The target is 8-oxo-dGTP diphosphatase from Spirochaetales, or possibly one domain of it. Enzymes of this kind hydrolyze oxidized nucleotides. The site combines a stretch of strands with neighboring loops and helices, and the binder is a 93-residue helical minibinder.

Target sequence: MNERITTCGIVLECKKVLVAKRSVGAKTCGLWEFVGGKNRYHESEEETLIREFDEELGVKVEVGEYLDGVDFVNNDTLYHLKAYRVSLLDNSFRLSVHSEIKYVSKEELLTLEMVPSDLMLINKLIEKGLI

Starting binder: GRRRRRSRSAKAERVARSNVYQYAKILFRSITSSSSSSPFFKIEVISILFILLYKFYSGKRSASAVMKLLQKLLMAFNSKNKDALKKIEKKVQ

Structure prediction before any mutation:
């Protein structure tokens, strides 16, 4: 059983969180997610988020505090999803793997077709009052 | 060693069982709180949900297989897709 860390960034602005919809042709096509990705060897979790926001949204970010996490299994890999508060340092978005981004309230978040691990994370964050 | 591999497998199994429970709980709350779906459709989806949970807890289906079906069930419910629901029902039966 492989074990891996994956990260996501929670960008909270005016009580709304940033979510992104995967482009057509991706395995998770049409599903919404928080921006992030797999932690790489010799990369801190902060460095992962800075890289992923640059690659996927073309934006500079500041990585803040750790919020919470979810462990989940997918294709015989145990993932440790780690969620961090992320602040955008600019807003000149350039999308690459996503077709759409938007800010949504926590109520709307619960009605979106979210990636399963992110839905479980959302539930935990709401219970803690972190979003 | 061998004990570490068994311990990692047992941990993964517990995580997978917890994931099934958490996701099923979210799905159940989504169905019961929906005002836009008909009672008939809700009952059909809830019925499939409980059959999936029965098969999981009785050991007839793996956590991985159940999670995939639970995700498809949530998507079918949210989109009110009766054809997708029928396909899921056949797989579960």
């Amino acid at each position: 059983m492989n074990e891996r860390i994956t990260t996501c960034g929670i960008v909270l602005e005016c009580k709304k969180v940033l979510v992104a919809k995967r482009s057509v042709g991706a395995k998770t096509c049409g599903l919404w997610e928080f921006v992030g990705g797999k932690n790489r060897y010799h990369e801190s979790e902060e460095e992962t988020l800075i890289r992923e926001f640059d690659e996927e949204l073309g934006v500079k970010v500041e990585v803040g505090e750790y919020l919470d996490g979810v462990d989940f299994v997918n294709n015989d890999t145990l993932y440790h999803l780690k969620a961090y508060r992320v602040s955008l340092l600019d807003n000149s978005f350039r999308l690459s793997v996503h077709s759409e981004i938007k800010y949504v309230s926590k109520e709307e978040l619960l009605t979106l077709e979210m990636v399963p691990s992110d839905l479980m994370l959302i539930n935990k964050l709401i219970e803690k009052g972190l979003i | 060693g061998r004990r570490r591999r068994r311990s990692r497998s047992a941990k993964a199994e517990r995580v997978a069982r917890s994931n099934v429970y958490q996701y099923a709980k979210i799905l159940f709350r989504s169905i019961t709180s929906s005002s836009s779906s008909s009672p008939f459709f809700k009952i059909e989806v809830i019925s499939i949900l409980f059959i999936l949970l029965y098969k999981f807890y009785s050991g007839k289906r793996s956590a991985s297989a159940v999670m995939k079906l639970l995700q498809k069930l949530l998507m079918a419910f949210n989109s009110k897709n009766k054809d997708a629901l029928k396909k899921i029902e056949k797989k579960v039966q």

All structures here are computed, and so is every verdict on whether binding rises, falls or holds. Each variant is made from the reference, the best design so far, and compared with it. Substitutions are always in the binder.

## Variant 1: positions 72 and 78

Q: Lys72 has no steady target contact, and Asn78 grazes target Thr111 and Glu113. What does Lys72Asp/Asn78Phe do?

A: Predicted binding is reduced. Phe78 packs against target Leu31 and Glu113, but contacts elsewhere with target Pro116, Met120 and Asn123 are lost, which may outweigh the gain.

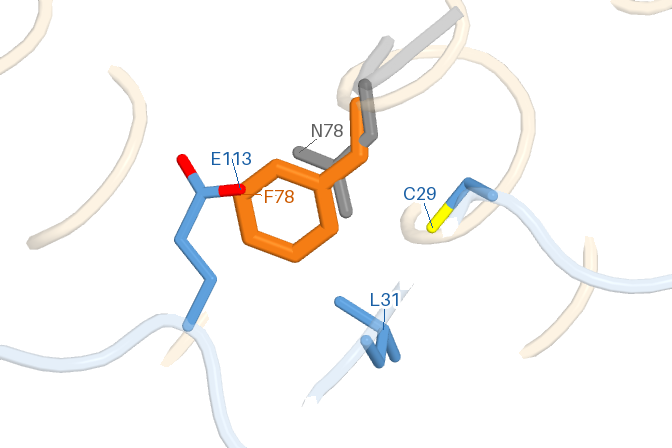
Asn78Phe beside target Cys29, Leu31 and Glu113, with the old side chain gray, the new one orange and target residues blue. The close-ups each come from a single predicted structure, whose polar contacts are dashed; the description keeps to bonds found in a majority of the models.

## Variant 2: positions 22, 26, 57 and 75

Q: Gln22 touches target Met120, Ile26 target Leu119, Met120 and Asn123, and Met75 target Leu31, while Tyr57 is free. How does Gln22Asn/Ile26Leu/Tyr57Arg/Met75Ile fare?

A: The modelled interaction gets weaker. Ile75 moves to target Glu113, and positions 22 and 26 both let go of target Met120, a possible cause.

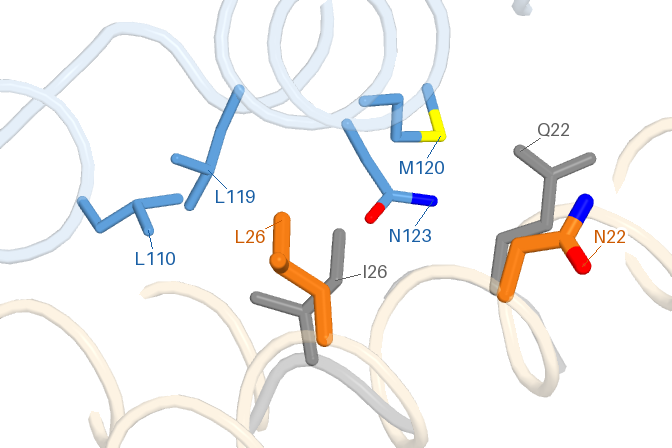
Ile26Leu and Gln22Asn near target Leu119, Met120 and Asn123.

## Variant 3: positions 15 and 23

Q: Val15 rests on target Asp71, Phe72 and Leu78, and Tyr23 on target Pro116 and Leu119. What follows from Val15Asp/Tyr23Asp?

A: Predicted binding is sharply reduced, and the model cannot place the binder reliably. Burying carboxylates against largely nonpolar surfaces is probably costly.

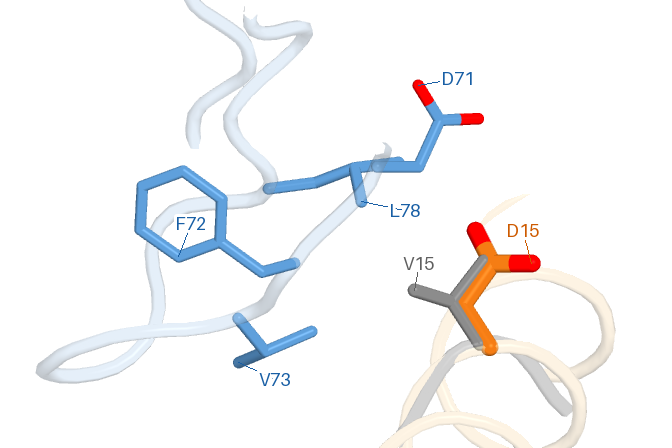
Val15Asp overlaid on the reference pose, with target Asp71, Phe72 and Leu78.

## Variant 4: positions 19, 22, 23 and 75

Q: Asn19 hydrogen-bonds to the backbone of target Asp71 and Val73. What if Asn19Asp/Gln22Glu/Tyr23Phe/Met75Val alters it along with the residues on target Met120, Pro116 and Leu31?

A: This is computed to be very unfavorable, leaving no trustworthy complex. Aspartate lacks asparagine's side-chain hydrogen-bond donor, one plausible cause among several.

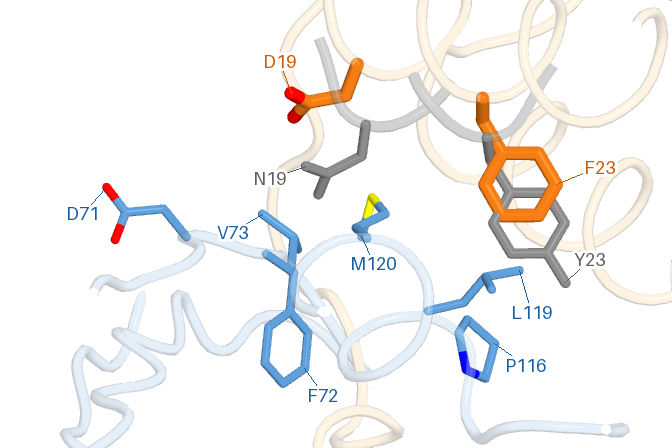
Asn19Asp and Tyr23Phe overlaid on the reference pose, with target Asp71, Val73, Pro116 and Met120.

## Variant 5: positions 74 and 78

Q: Leu74 brushes target Leu119, and Asn78 lies at the edge of target Thr111 and Glu113. Does Leu74Ile/Asn78Gln matter?

A: Predicted binding is essentially unchanged. Gln78 hydrogen-bonds to the backbone of target Leu112, but Asn19 loses its packing on target Phe72, so the effects may cancel.

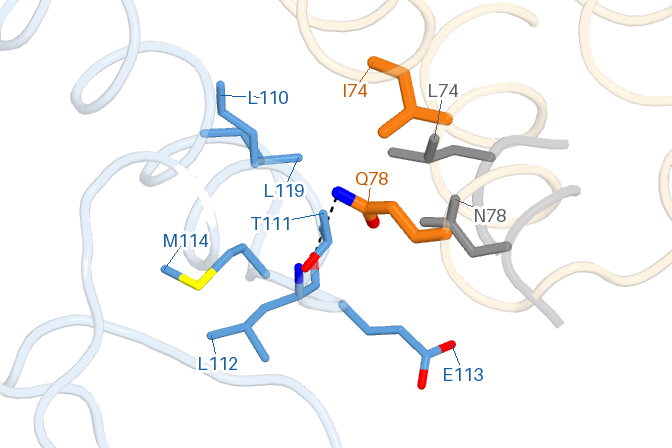
Asn78Gln and Leu74Ile near target Leu112, Glu113 and Leu119.

## Variant 6: positions 22 and 68

Q: Gln22 leans on target Met120, and Lys68 just reaches target Asn75. What comes of Gln22Lys/Lys68Ser?

A: By the model, the variant is much less likely to bind, and its position is uncertain. A charge beside the methionine may be unwelcome, though these modest contacts hardly explain so large a drop.

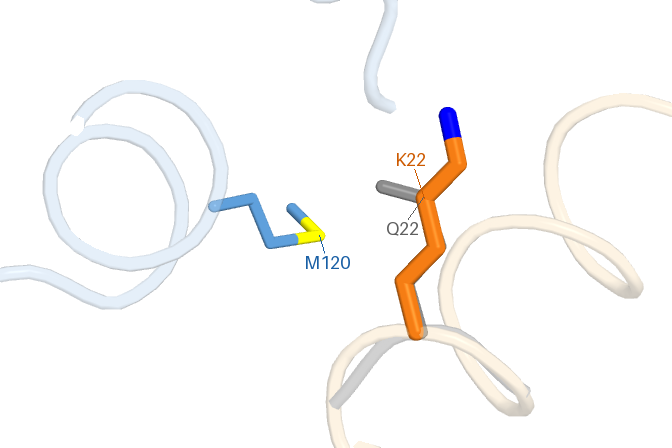
Gln22Lys overlaid on the reference pose, beside target Met120.

## Variant 7: positions 8, 30, 37 and 75

Q: Arg8 skims target Glu3, Met75 touches target Leu31, and Ser30 and Ser37 have no lasting partner. What does Arg8Leu/Ser30Phe/Ser37Ala/Met75Ile do?

A: Predicted binding is improved, and this becomes the reference. Leu8 packs on target Met1, Glu3 and Leu78, Phe30 on target Leu110 and Thr111, and Ile75 on target Glu113. Added nonpolar packing at both ends of the binder's first helix probably helps, though no substitution is tested alone.

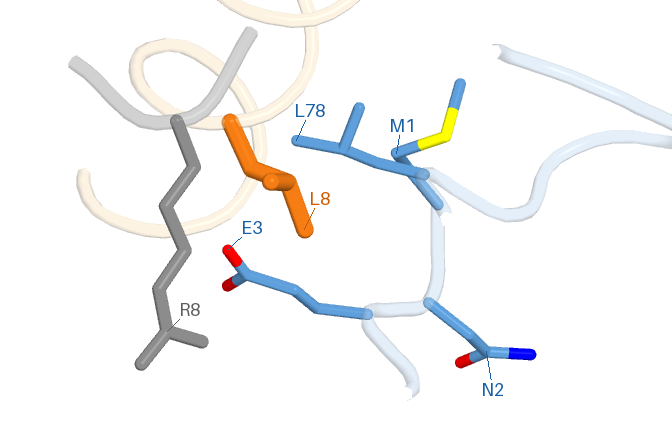
Arg8Leu among target Met1, Glu3 and Leu78.

## Variant 8: positions 23, 26, 74 and 75

Q: Tyr23, Ile26 and, faintly, Leu74 meet the target helix around Leu119, while Ile75 touches target Glu113. How does Tyr23Phe/Ile26Thr/Leu74Tyr/Ile75Tyr compare?

A: The set is expected to hurt. Tyr74 hydrogen-bonds to the backbone of target Leu112 and Met114, but the smaller, more polar Thr26 loses target Met120 and Asn123. That lost packing may matter more.

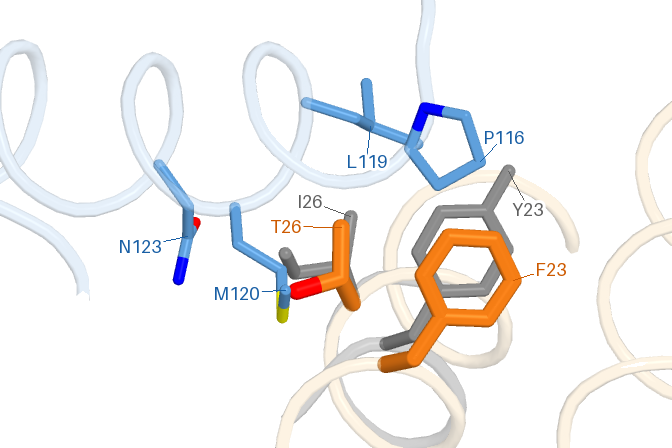
Tyr23Phe and Ile26Thr facing target Pro116, Leu119, Met120 and Asn123.

## Variant 9: positions 11, 23, 30 and 75

Q: Lys11 forms a salt bridge with target Glu3. Tyr23, Phe30 and Ile75 pack near target Pro116, Thr111 and Glu113, respectively. What about Lys11Gln/Tyr23Asp/Phe30Met/Ile75Leu?

A: The modelled interaction gets far weaker, with no dependable binding geometry. Glutamine cannot keep the salt bridge, and aspartate again seems a poor match for the nonpolar patch.

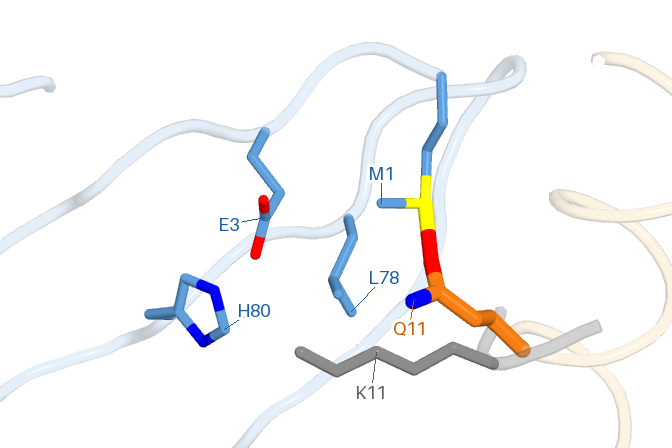
Lys11Gln near target Met1, Glu3 and Leu78.

## Variant 10: positions 22 and 26

Q: Gln22 and Ile26 share target Met120, and Ile26 also reaches target Leu119 and Asn123. What happens with Gln22Asn/Ile26Phe?

A: Predicted binding is reduced. The binder shifts, Phe26 settles on target Asn123 and Glu127, and Tyr23 leaves target Pro116. In this setting, the pair seems to draw the helix off its nonpolar footing.

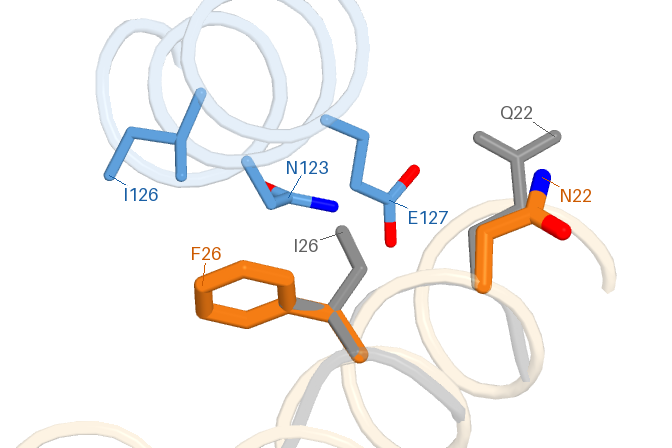
Ile26Phe and Gln22Asn near target Asn123, Ile126 and Glu127.

## Variant 11: positions 8 and 19

Q: Leu8 sits against target Met1, Glu3 and Leu78, and Asn19 bonds to the backbone of target Asp71. What is the effect of Leu8Met/Asn19Leu?

A: It is computed to be strongly unfavorable, and no convincing arrangement emerges. The first change is conservative, so the likelier cause is that Leu19's side chain cannot hydrogen-bond.

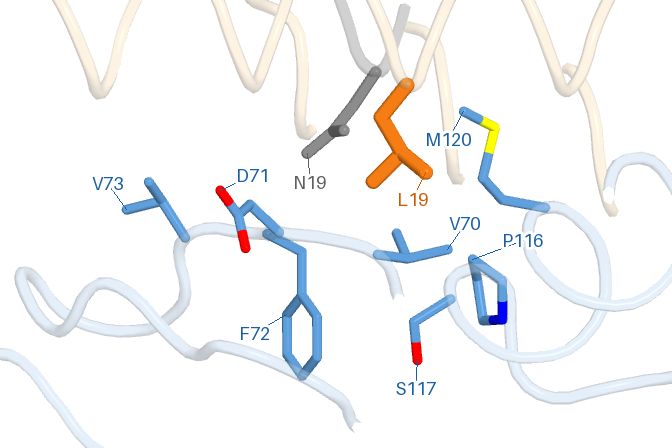
Asn19Leu beside target Asp71, Phe72, Val73 and Met120.

## Variant 12: positions 8, 23, 30 and 78

Q: Leu8, Tyr23 and Phe30 pack near target Met1, Pro116 and Leu110, respectively, and Asn78 bonds to the backbone of target Thr111. How does Leu8Lys/Tyr23Trp/Phe30Glu/Asn78Asp fare?

A: Predicted binding falls steeply, and the binder has no reliable placement. Charges replace nonpolar packing groups, and tryptophan may crowd its patch.

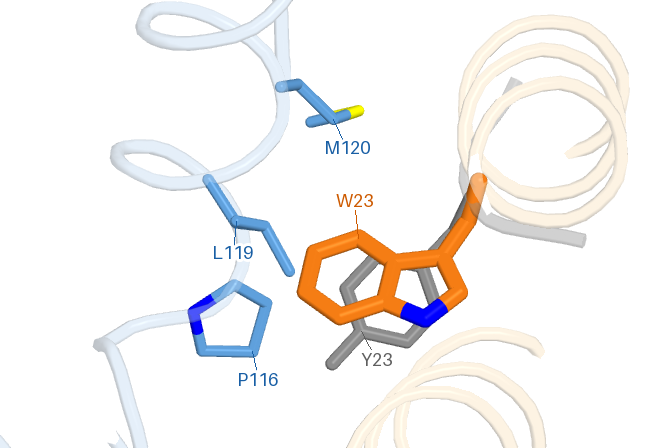
Tyr23Trp against target Pro116, Leu119 and Met120.

## Variant 13: positions 64 and 78

Q: Ser64 has no steady contact, and Asn78 hydrogen-bonds to the backbone of target Thr111. What does Ser64Val/Asn78Phe bring?

A: The modelled interaction gets stronger, making this the reference. In a shifted pose, Val64 packs on target Met1 and Val73, and Phe78 on target Cys29, Leu31 and Glu113. Phe78 also appears in the unfavorable variant 1, so any benefit seems to depend on the accompanying residues.

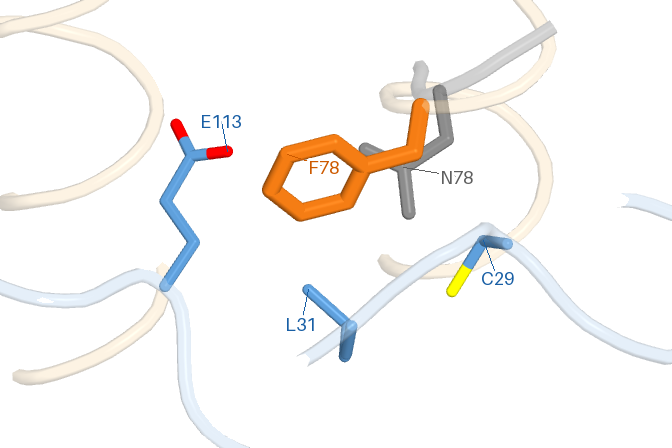
Asn78Phe beside target Cys29, Leu31 and Glu113.

## Variant 14: positions 67 and 68

Q: Met67 grazes target Val73, while Lys68 packs on target Asn75 and forms a salt bridge with target Asp76. What does Met67Ala/Lys68Gln do?

A: The pair is expected to help and is carried forward as the reference. Gln68 hydrogen-bonds to target Asn74 and the backbone of target Asn75. An amide may suit this polar turn better than an exposed salt bridge, though Ala67 could also contribute.

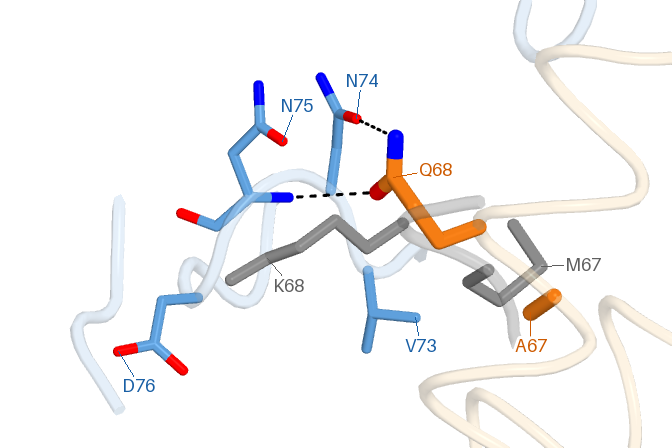
Lys68Gln and Met67Ala near target Val73, Asn74, Asn75 and Asp76.

## Variant 15: positions 15, 30, 71 and 74

Q: Val15 packs around target Phe72, Phe30 on target Thr111, Leu112 and Leu119, and Leu74 on target Pro116. Gln71 bonds to the backbone of target Val73. What follows from Val15His/Phe30Ile/Gln71Asn/Leu74Val?

A: The variant is less likely to bind, by the model. His15 loses target Phe72, Ile30 makes no steady contact, and Asn71 gives up the hydrogen bond. Shorter reach at 30 and 71 may be partly responsible.

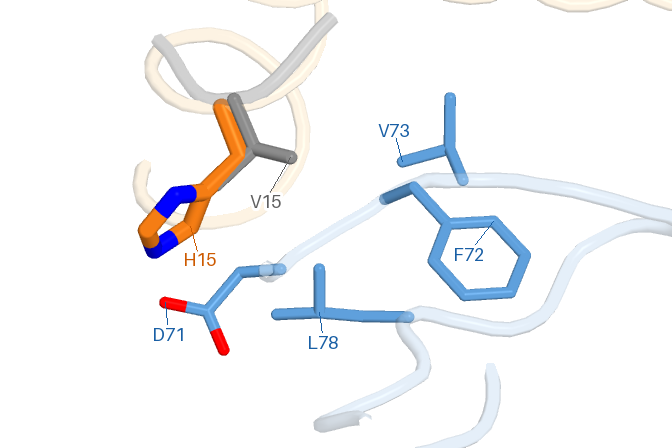
Val15His with target Asp71, Phe72 and Leu78.

## Variant 16: positions 8, 15, 19 and 30

Q: Leu8, Val15 and Asn19 line the target's strands, and Phe30 lies by target Leu112. How does Leu8Phe/Val15Lys/Asn19His/Phe30Ile compare?

A: Predicted binding is greatly reduced, and the model settles on no credible complex. Larger side chains along the strands probably disturb both packing and backbone hydrogen bonds.

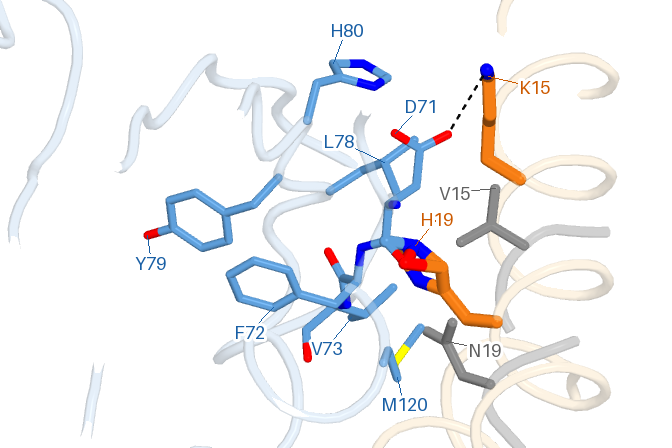
Asn19His and Val15Lys near target Asp71, Phe72, Val73 and Leu78.

## Variant 17: positions 22 and 26

Q: Gln22 touches target Met120, and Ile26 now touches target Leu119 and Met120. What does Gln22Asn/Ile26Phe do in this reference?

A: Predicted binding stays about level, and the reference is kept. Unlike in variant 10, both positions retain their partners, suggesting that tolerance for this pair depends on the surrounding interface.

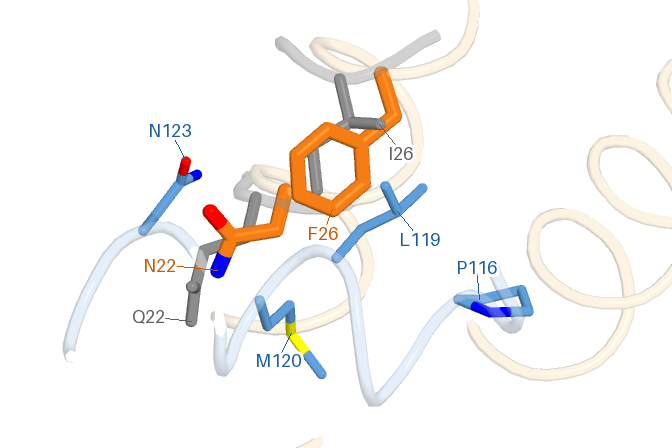
Ile26Phe and Gln22Asn against target Leu119 and Met120.

## Variant 18: positions 19 and 30

Q: Asn19 bonds to the backbone of target Asp71 and Val73, and Phe30 packs on target Thr111, Leu112 and Leu119. What comes of Asn19Phe/Phe30Tyr?

A: This is computed to be highly unfavorable, with no well-supported pose. A bulky ring replacing the hydrogen-bonding amide is the likelier cause, though Tyr30's hydroxyl may add to it.

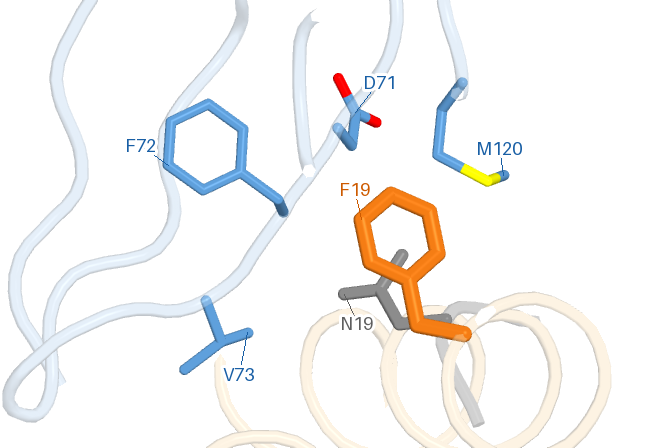
Asn19Phe beside target Asp71, Phe72, Val73 and Met120.

## The final design

The best design is variant 14, which carries Arg8Leu/Ser30Phe/Ser37Ala/Ser64Val/Met67Ala/Lys68Gln/Met75Ile/Asn78Phe. Its predicted binding is far better than the starting binder's, and its interface is modelled with confidence.

Final binder: GRRRRRSLSAKAERVARSNVYQYAKILFRFITSSSSASPFFKIEVISILFILLYKFYSGKRSAVAVAQLLQKLLIAFFSKNKDALKKIEKKVQ

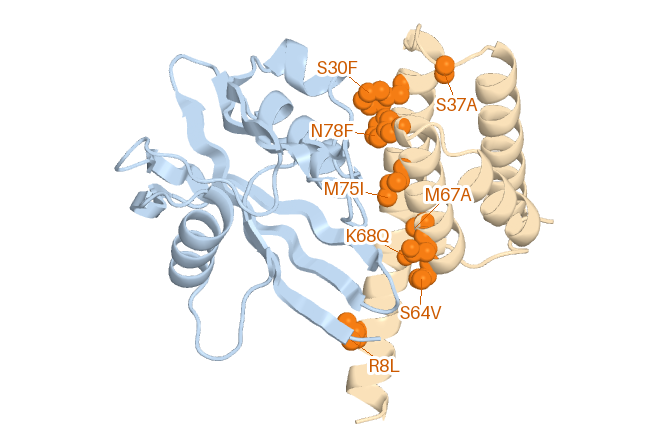
The final complex, with the target pale blue, the binder pale orange and side chains that differ from the start as orange spheres.

## What this target wants

Along the target's strands, the predictions favor a small amide at binder position 19, bonding to the backbone of target Asp71 and Val73. Every variant replacing Asn19 is computed to be far worse, although each carries other changes too. Nearby, they favor aliphatic Leu8 and Val15 against target Leu78, and a positive Lys11 opposite target Glu3.

Across target Leu112, Pro116, Leu119 and Met120, they favor packing from binder Tyr23, Ile26 and Phe30, edged by a neutral amide at 22. On the binder's third helix, they favor glutamines at 68 and 71 for hydrogen bonds to target Val73 through Asn75, and nonpolar Leu74, Ile75 and Phe78 over target Pro116 and Leu31.

The predictions argue against charges at binder positions 15, 22, 23 and 30, against replacing the amide at 19, and against trading established packing for extra contacts at the rim.